# A minibinder against Piscirickettsia phospholipase D

The target was phospholipase D from Piscirickettsia, possibly a single domain of the protein, and the binder was a helical miniprotein of 83 residues.

Target sequence: MRFFLFSLLLAIFTMSTSSSISAAGVFRQAPYQVCFTPGGQCTSLIVKAINKAKASIRVQAYSFTSWPIANALIKAQQRGAKVELLLDKSNFRKRYRIIQALKSNKIRLLIDAKPAIAHNKVIIIDDNMVITGSFNFTYSAQKRNAENVLIIKDKKLADLYIKNYNKRRRVSK

Starting binder sequence: MSEETPEEREKRFEELKKFVRERFGPKEAEEVIAALRKLMEKNDLSVDELFQAADYAAKNNNLGFFLHLYNNPLAALLEAGKQ

This is the structural model for those sequences.
């Protein structure tokens, strides 16, 4: 009878919580696209991905001044996709027209002001696609800078990016 | 960090002037630069958006676009964004 006491101790679960601040994984089959500036049409690639969105678009941006990208987000909202942006506070230093256009089209904008800079350049589409890289959503990123864009379709990766998005969103106003 | 201070904004505006001078005739370039300065100061447009507008106007040989931009910046920037 005494060894049954050890069976009760074995039922104590060590619940390891996965850290959302860093993770590792292995892709099996994840379609991807890369784009580099100068030379690549990265704004067009981003717009094409947004145009295919059906359910949701989450944006984290530092500088957001690209009217092609803004127009694609507006059209997605008009199609019934849920569009939301977490933006760095620098986008609100003046009453920029691009911010007014997004708001007037009922796109939800939040300010991620807690860090010194909200410096992500991330778009998460339909909970299964991640757009990331150095490319600010600006004319200059397309025409004046050397940038990279990675678009990858993978639900596990998108879930990791959504966890971080939600962490930033909870402290955004 | 690329947070835009007033000094960084003016430095980028100098780059915009060079961009315009390379793409328009000498007299037209100075008219465009003066219009872009007024647009930056009056209409809450970023220098990045002024680059987009100048590129659009140059590609379309449309100096009148800056009057359109001045009078109706939202419609003009949506038009430029389709290209």
């Amino acid at each position: 009878m005494r060894f049954f006491l050890f069976s009760l101790l074995l039922a104590i679960f060590t619940m390891s919580t996965s850290s959302s601040i860093s993770a590792a994984g292995v892709f099996r089959q994840a379609p991807y696209q890369v784009c580099f500036t100068p030379g690549g049409q990265c704004t067009s690639l981003i717009v094409k991905a947004i145009n295919k969105a059906k359910a949701s678009i989450r944006v984290q941006a530092y500088s957001f001044t690209s009217w092609p990208i803004a127009n694609a987000l507006i059209k997605a909202q008009q199609r019934g996709a849920k569009v939301e942006l977490l933006l760095d506070k620098s986008n609100f230093r003046k009453r920029y027209r691009i911010i007014q256009a997004l708001k007037s089209n009922k796109i939800r904008l939040l300010i991620d002001a807690k860090p010194a800079i909200a410096h992500n350049k991330v778009i998460i589409i339909d909970d299964n696609m991640v757009i990331t890289g150095s490319f600010n959503f600006t004319y200059s990123a397309q025409k004046r800078n050397a940038e990279n864009v990675l678009i990858i379709k993978d639900k596990k990766l998108a879930d990791l990016y959504i966890k971080n998005y939600n962490k930033r969103r909870r402290v955004s106003k | 960090m690329s947070e835009e201070t007033p000094e960084e904004r003016e430095k980028r505006f100098e780059e915009l002037k060079k961009f315009v001078r390379e793409r328009f005739g000498p007299k037209e370039a100075e008219e465009v630069i003066a219009a872009l300065r007024k647009l930056m100061e009056k209409n809450d447009l970023s220098v990045d958006e002024l680059f987009q507008a100048a590129d659009y106007a140059a590609k379309n040989n449309n100096l009148g676009f800056f009057l359109h931009l001045y009078n109706n910046p939202l419609a003009a920037l949506l038009e430029a964004g389709k290209q």

The site spanned helices and loops of the target. It included the aromatic residues Y62, W67, Y96 and Y139, the hydroxyls of T65 and S140, and the basic residues R93, R95, R97, K143 and R144.

All structures and outcomes here were computed predictions, and none was measured at the bench. In each round, a script made replacements in the template, meaning the best binder so far, and the variant was compared with it.

## Round 1: K59D

Binder K59, in helix 3, sat near the like charge of target K143. Reversing its charge with aspartate gave a variant that scored below the template and could not be placed reliably on the target. Removing a repulsion would ordinarily be expected to help, so the contacts did not explain the result.

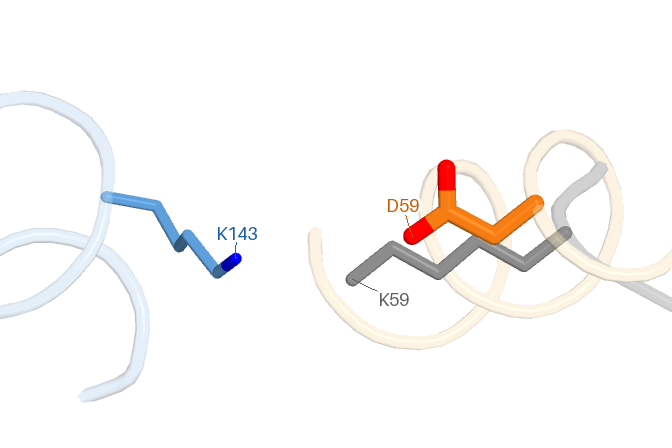
K59D is shown beside target K143, with the old side chain in gray, the new one in orange and the target residue in blue. In every panel, a dashed line is a polar contact in that particular model; the text counts only contacts that most of the models share.

## Round 2: E3I

In the binder's N-terminal loop, E3 formed a salt bridge with target R93. The isoleucine variant scored below the template, and its binding mode was uncertain. A branched hydrophobic side chain may have suited these polar surroundings poorly, a cost this round could not separate from the loss of the charge.

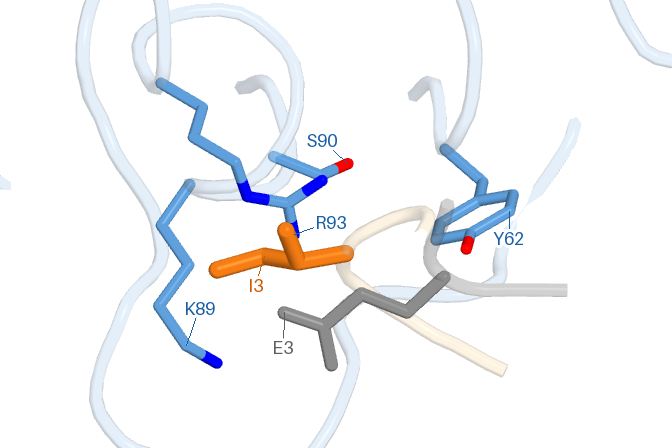
E3I is overlaid on the template's pose, with target Y62, K89, S90 and R93.

## Round 3: D48P

D48, in binder helix 3, hydrogen-bonded to target T65 and S140 and to the backbone of Y139 and S140, while resting against T65, T138 and Y139. With proline there, the design scored below the template. No dependable complex emerged, probably because proline cannot supply the carboxylate's hydrogen bonds and may also have strained the helix.

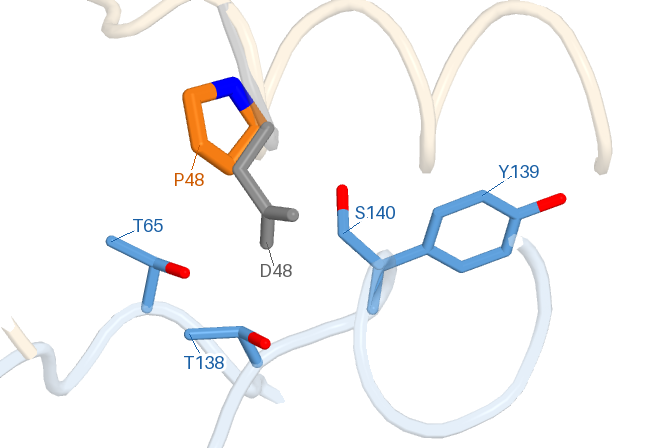
D48P is superimposed on the template's pose among target T65, T138, Y139 and S140.

## Round 4: N43Q

N43, in binder helix 2, only grazed target R97. Lengthening it to glutamine scored about level with the template and was not kept. Q43 hydrogen-bonded to R97, including through backbone, while binder L74 lost contact with target A101. The gain and loss may have offset each other.

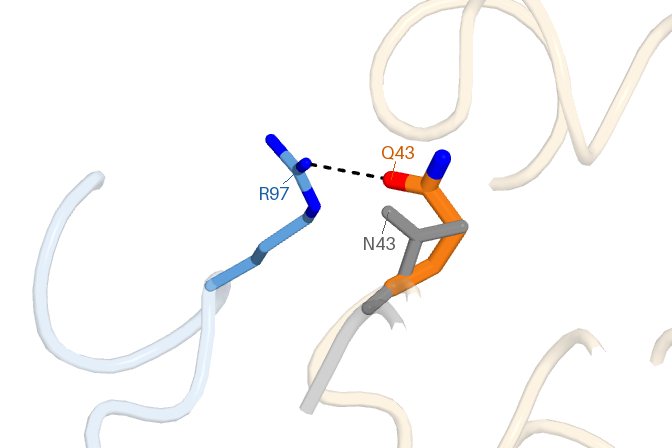
N43Q is shown with target R97.

## Round 5: E3G/E15D

Both binder glutamates made salt bridges: E3 with target R93, and E15, in helix 1, with target R144, which it also lay against. The double replacement scored roughly even with the template, which stayed in place.

G3 had no lasting contact, D15 preserved both interactions with R144, and binder Q52 gained a hydrogen bond to the backbone of target T65. The salt bridge from position 3 thus appeared dispensable, suggesting that isoleucine itself was the problem in round 2.

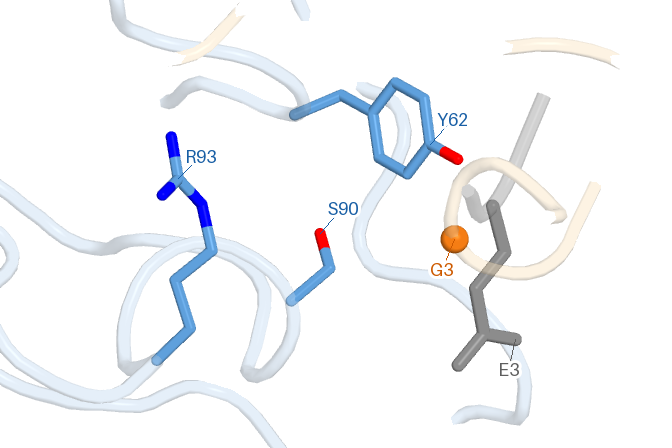
E3G is shown with target Y62, S90 and R93.

## Round 6: L39A

L39, in binder helix 2, had no persistent contact with the target. Trimmed to alanine, it gave a design that scored below the template and lacked a well-defined placement. Interface contacts offered no explanation, though the leucine may have supported the binder's own fold.

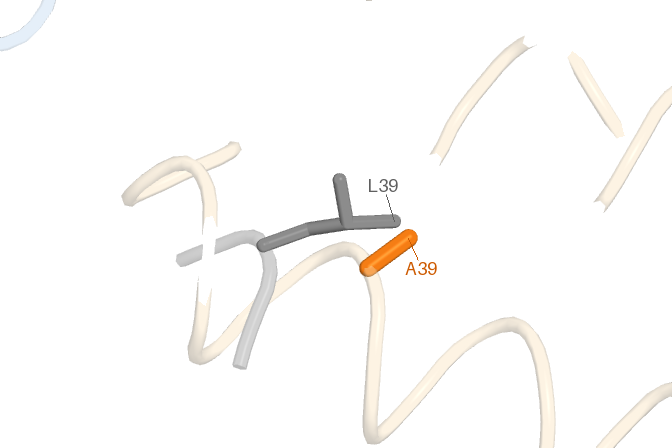
L39A is shown with no target residue near enough to draw.

## Round 7: E49M/Q52G

In binder helix 3, E49 hydrogen-bonded to and leaned on target W67, while Q52 lay against W67 and Y139. Together the replacements scored below the template, leaving the docking unresolved. Methionine removed a carboxylate, and glycine removed a side chain while probably loosening the helix. Either could have been responsible.

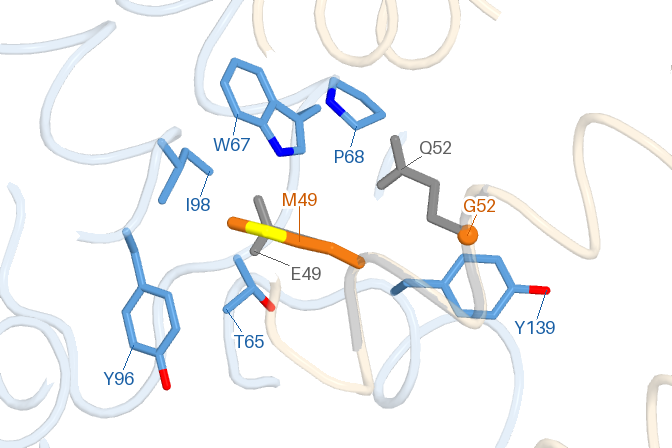
E49M/Q52G is laid onto the template's pose, with target T65, W67, P68, Y96, I98 and Y139.

## Round 8: L45Q/F51Y

Binder loop residue L45 contacted target R97, and F51, in helix 3, sat against target Y139 and R144. This pair of replacements scored below the template. No trustworthy arrangement of the chains was found. Both changes added polarity to nonpolar contacts, which may have been costly, but their effects were not separated.

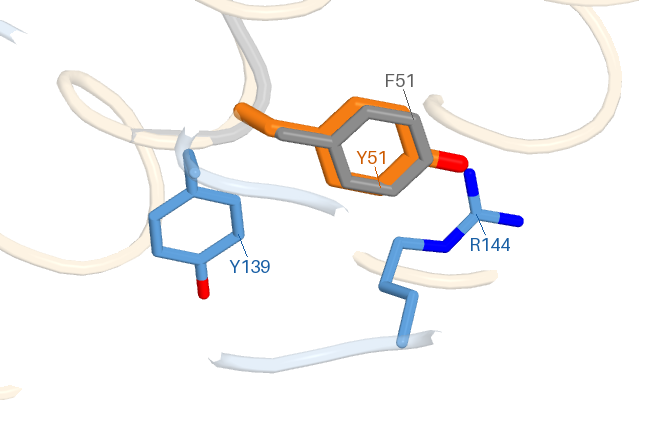
F51Y is shown with target Y139 and R144.

## Round 9: E49Y

Binder E49, which touched and hydrogen-bonded to target W67, was replaced on its own. Tyrosine scored below the template and yielded no convincing complex. Although aromatic rings can stack on tryptophan, this position seemed to prefer glutamate, perhaps as an acceptor for the indole NH.

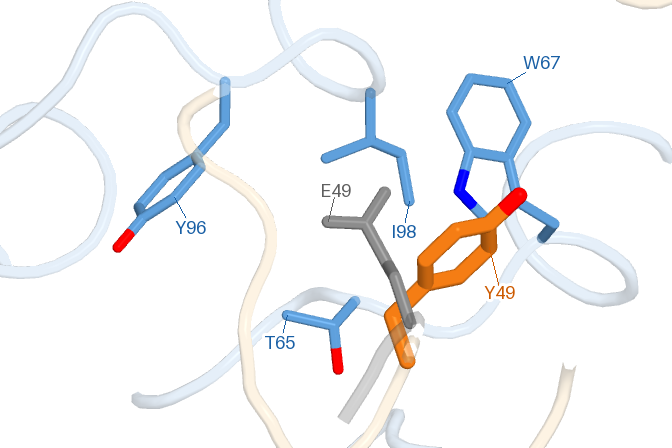
E49Y is overlaid on the template's pose near target T65, W67, Y96 and I98.

## Round 10: A80I

A80, in binder helix 5, made no consistent contact with the target. The isoleucine variant scored far above the template and took its place.

I80 itself only brushed target W67 and P68, but other contacts shifted. Binder Q52 hydrogen-bonded to the backbone of target T65, binder L77 met target R97, and binder G81 formed a backbone hydrogen bond with target N71. Meanwhile, binder L45 and E49 lost their packing against target R97 and W67, respectively, and binder D55 lost its hydrogen bond to target Y139. The larger side chain may have reseated helix 5, since its own light contacts seemed too small to explain the gain.

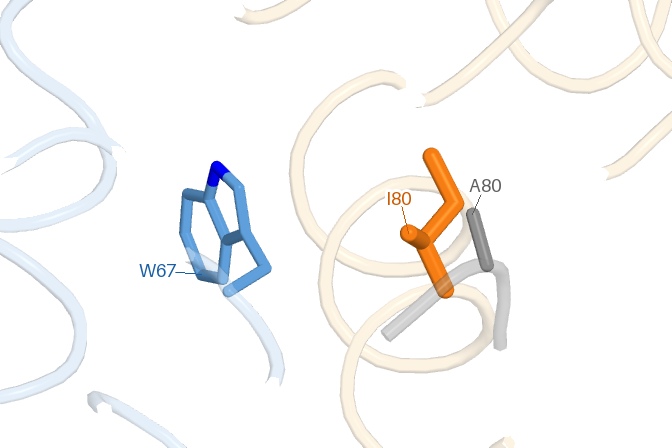
A80I is shown with target W67.

## Round 11: E49L

In the template carrying I80, binder E49 hydrogen-bonded to target W67 and formed a salt bridge with target R93. Leucine scored far below this template, with no reliable position on the target. It could make neither polar interaction, which again suggested a need for the carboxylate.

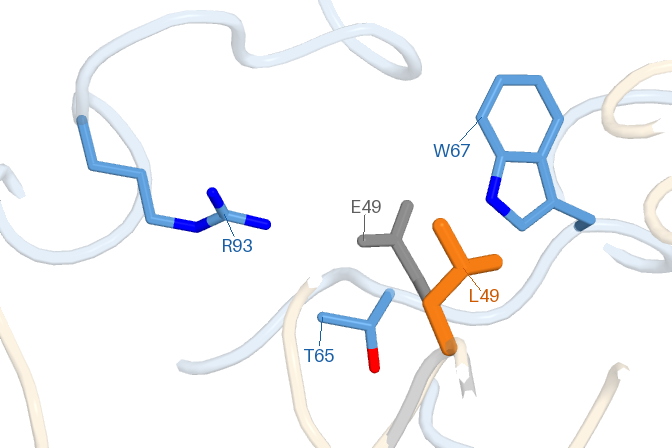
E49L is superimposed on the template's pose, with target T65, W67 and R93.

## Round 12: S46L

S46, in the binder loop before helix 3, made only glancing contact with target T65 and R93. Its replacement by leucine scored above the template and was carried forward with A80I.

L46 settled against target Y96, and covering part of that ring with a nonpolar side chain was the likely benefit. The gain came even though binder R9 now lay near the like charge of target K94.

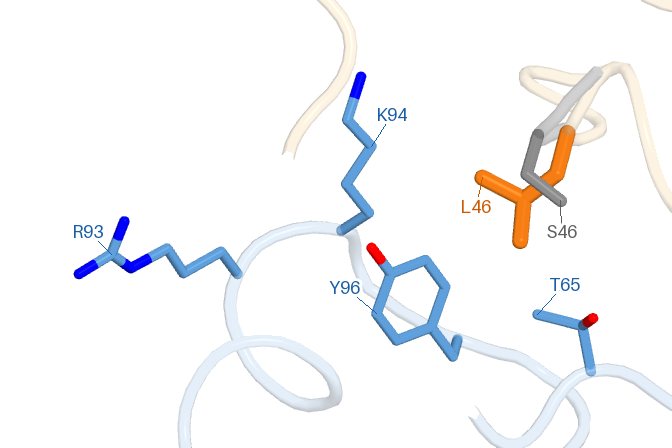
S46L is shown among target T65, R93, K94 and Y96.

## Round 13: R12Y/L74M

R12, in binder helix 1, hydrogen-bonded to target S140 but sat close to the positive charge of target R144. L74, in binder helix 5, rested on target W67. Scoring above the template, the double replacement became the new one.

Y12 lay against S140 and R144, and M74 reached target R97 and A101 as well as W67. Binder M1 gained contacts with target Y62 and S63, and binder R9 was no longer near target K94. Binder F19 lost contact with target Y139, and binder D48 lost a hydrogen bond to S140. Reduced repulsion and broader packing were both plausible causes, and neither replacement could be credited alone.

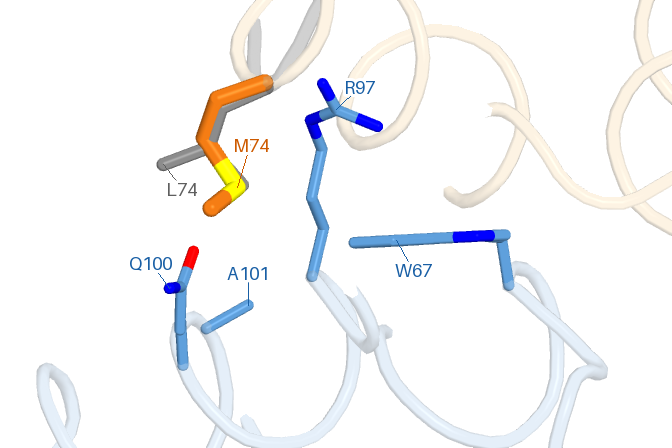
L74M is shown with target W67, R97, Q100 and A101.

## Round 14: Q52E

Binder Q52 now hydrogen-bonded to the backbone of target T65 and W67 and lay against Y139. Glutamate scored below the template. E52 touched target P68 and Y139 but lacked the backbone bonds. Glutamine's amide can donate hydrogen bonds to backbone carbonyls, whereas a carboxylate cannot, which probably explained the difference.

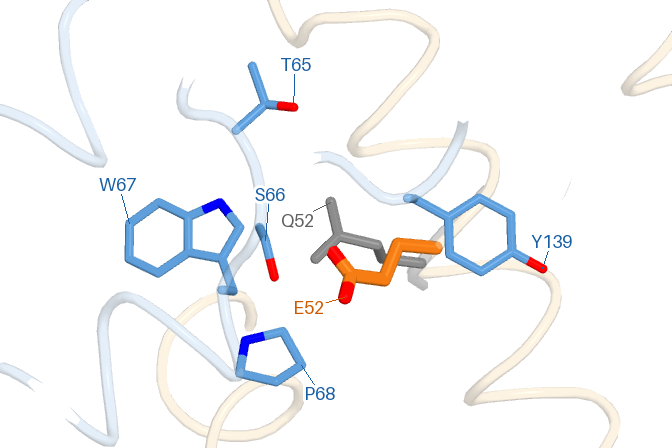
Q52E is shown with target T65, S66, W67, P68 and Y139.

## Round 15: L45Q/D55F

Binder L45 only skimmed target R97 by this stage, while D55, in helix 3, touched target Y139 and again hydrogen-bonded to it. The variant scored far below the template, and its placement was unclear. Phenylalanine could not keep that hydrogen bond, but L45Q had also been present in round 8, so either replacement might have done the damage.

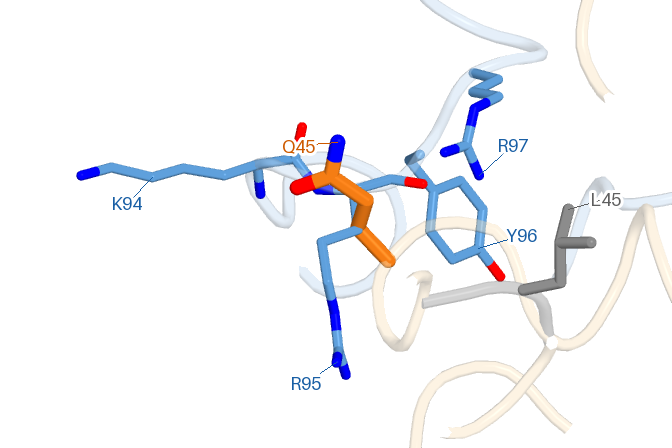
L45Q is laid onto the template's pose beside target K94, R95, Y96 and R97.

## Round 16: P73D

P73, in binder helix 5, sat against target R97. With aspartate in its place, the design scored far below the template.

D73 kept the contact and added a salt bridge to R97. Binder S2, L46 and I80 gained contacts with target S63, R93 and W67, respectively, while binder M1 and D44 lost theirs with target S63 and R95. These changes did not explain so large a drop. Proline's rigidity may have helped to position helix 5.

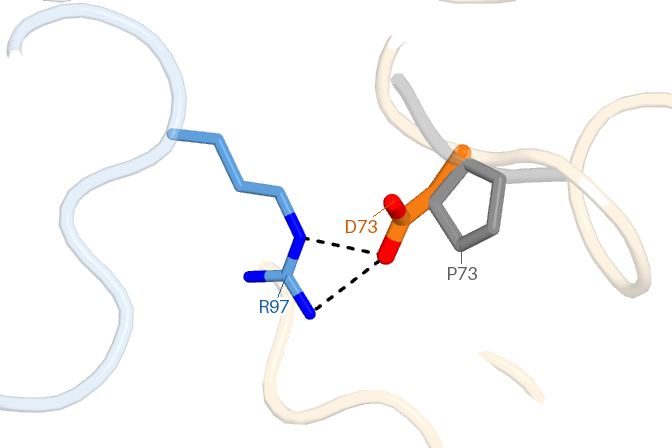
P73D is shown beside target R97.

## Round 17: D48L/E49R

Binder D48 hydrogen-bonded to target T65 and the backbone of Y139 and S140, and its neighbor E49 hydrogen-bonded to target W67. Replacing both scored far below the template and gave no credible docking. Losing those bonds and adding a positive charge near a basic surface were likely causes, though the share of each replacement was unknown.

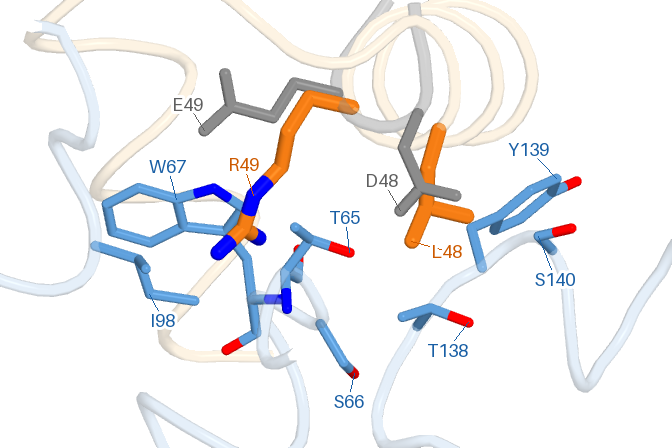
D48L/E49R is overlaid on the template's pose, with target T65, S66, W67, I98, T138, Y139 and S140.

## Round 18: S2N

S2, in the binder's N-terminal loop, lightly touched target S140 and R144. Asparagine scored about on a par with the template and was not adopted. N2 hydrogen-bonded to S140, while binder D44 lost contact with target R95. A hydrogen bond from a probably flexible terminus may have been worth little.

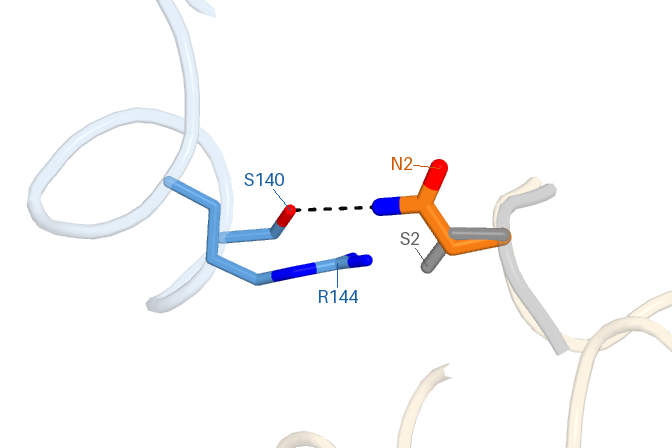
S2N is shown with target S140 and R144.

## The final design

The best design came from round 13 and carried R12Y/S46L/L74M/A80I. It scored far above the starting design, and its interface was predicted with confidence.

Final binder sequence: MSEETPEEREKYFEELKKFVRERFGPKEAEEVIAALRKLMEKNDLLVDELFQAADYAAKNNNLGFFLHLYNNPMAALLEIGKQ

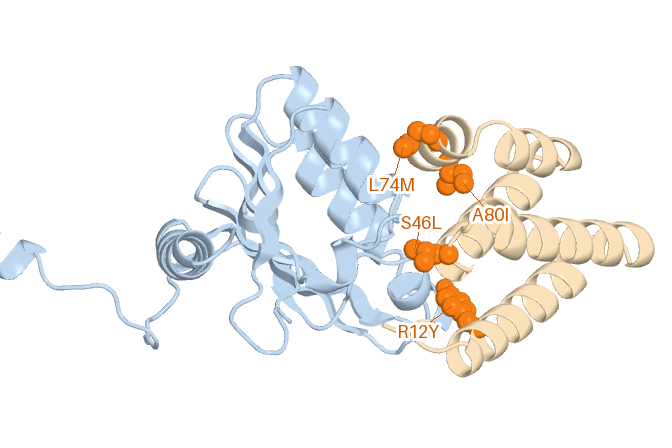
The whole final complex is shown with the target in pale blue, the binder in pale orange and the side chains that differ from the start as orange spheres.

## What the predictions favored

The predictions favored polar side chains along binder helix 3: aspartate at 48 facing target T65 and the Y139 and S140 backbone, glutamate at 49 facing target W67, and glutamine at 52 facing the target backbone at T65 and W67. Binder F51 and D55 lay against target Y139, although neither was tested alone.

Around that center, they favored larger nonpolar side chains. Isoleucine at binder position 80 gave the largest gain, and leucine at 46 added contact with target Y96. Binder Y12, against target R144, and binder M74, against target W67, R97 and A101, were favored as a pair. Binder L77 and L78 also covered W67.

Changes to avoid included hydrophobic replacements at binder positions 48 and 49, isoleucine at 3, a smaller side chain at 39, and acids at 52, 59 or 73. Despite the site's many basic residues, adding an opposite charge or an extra hydrogen bond was not enough by itself to improve the predicted interface.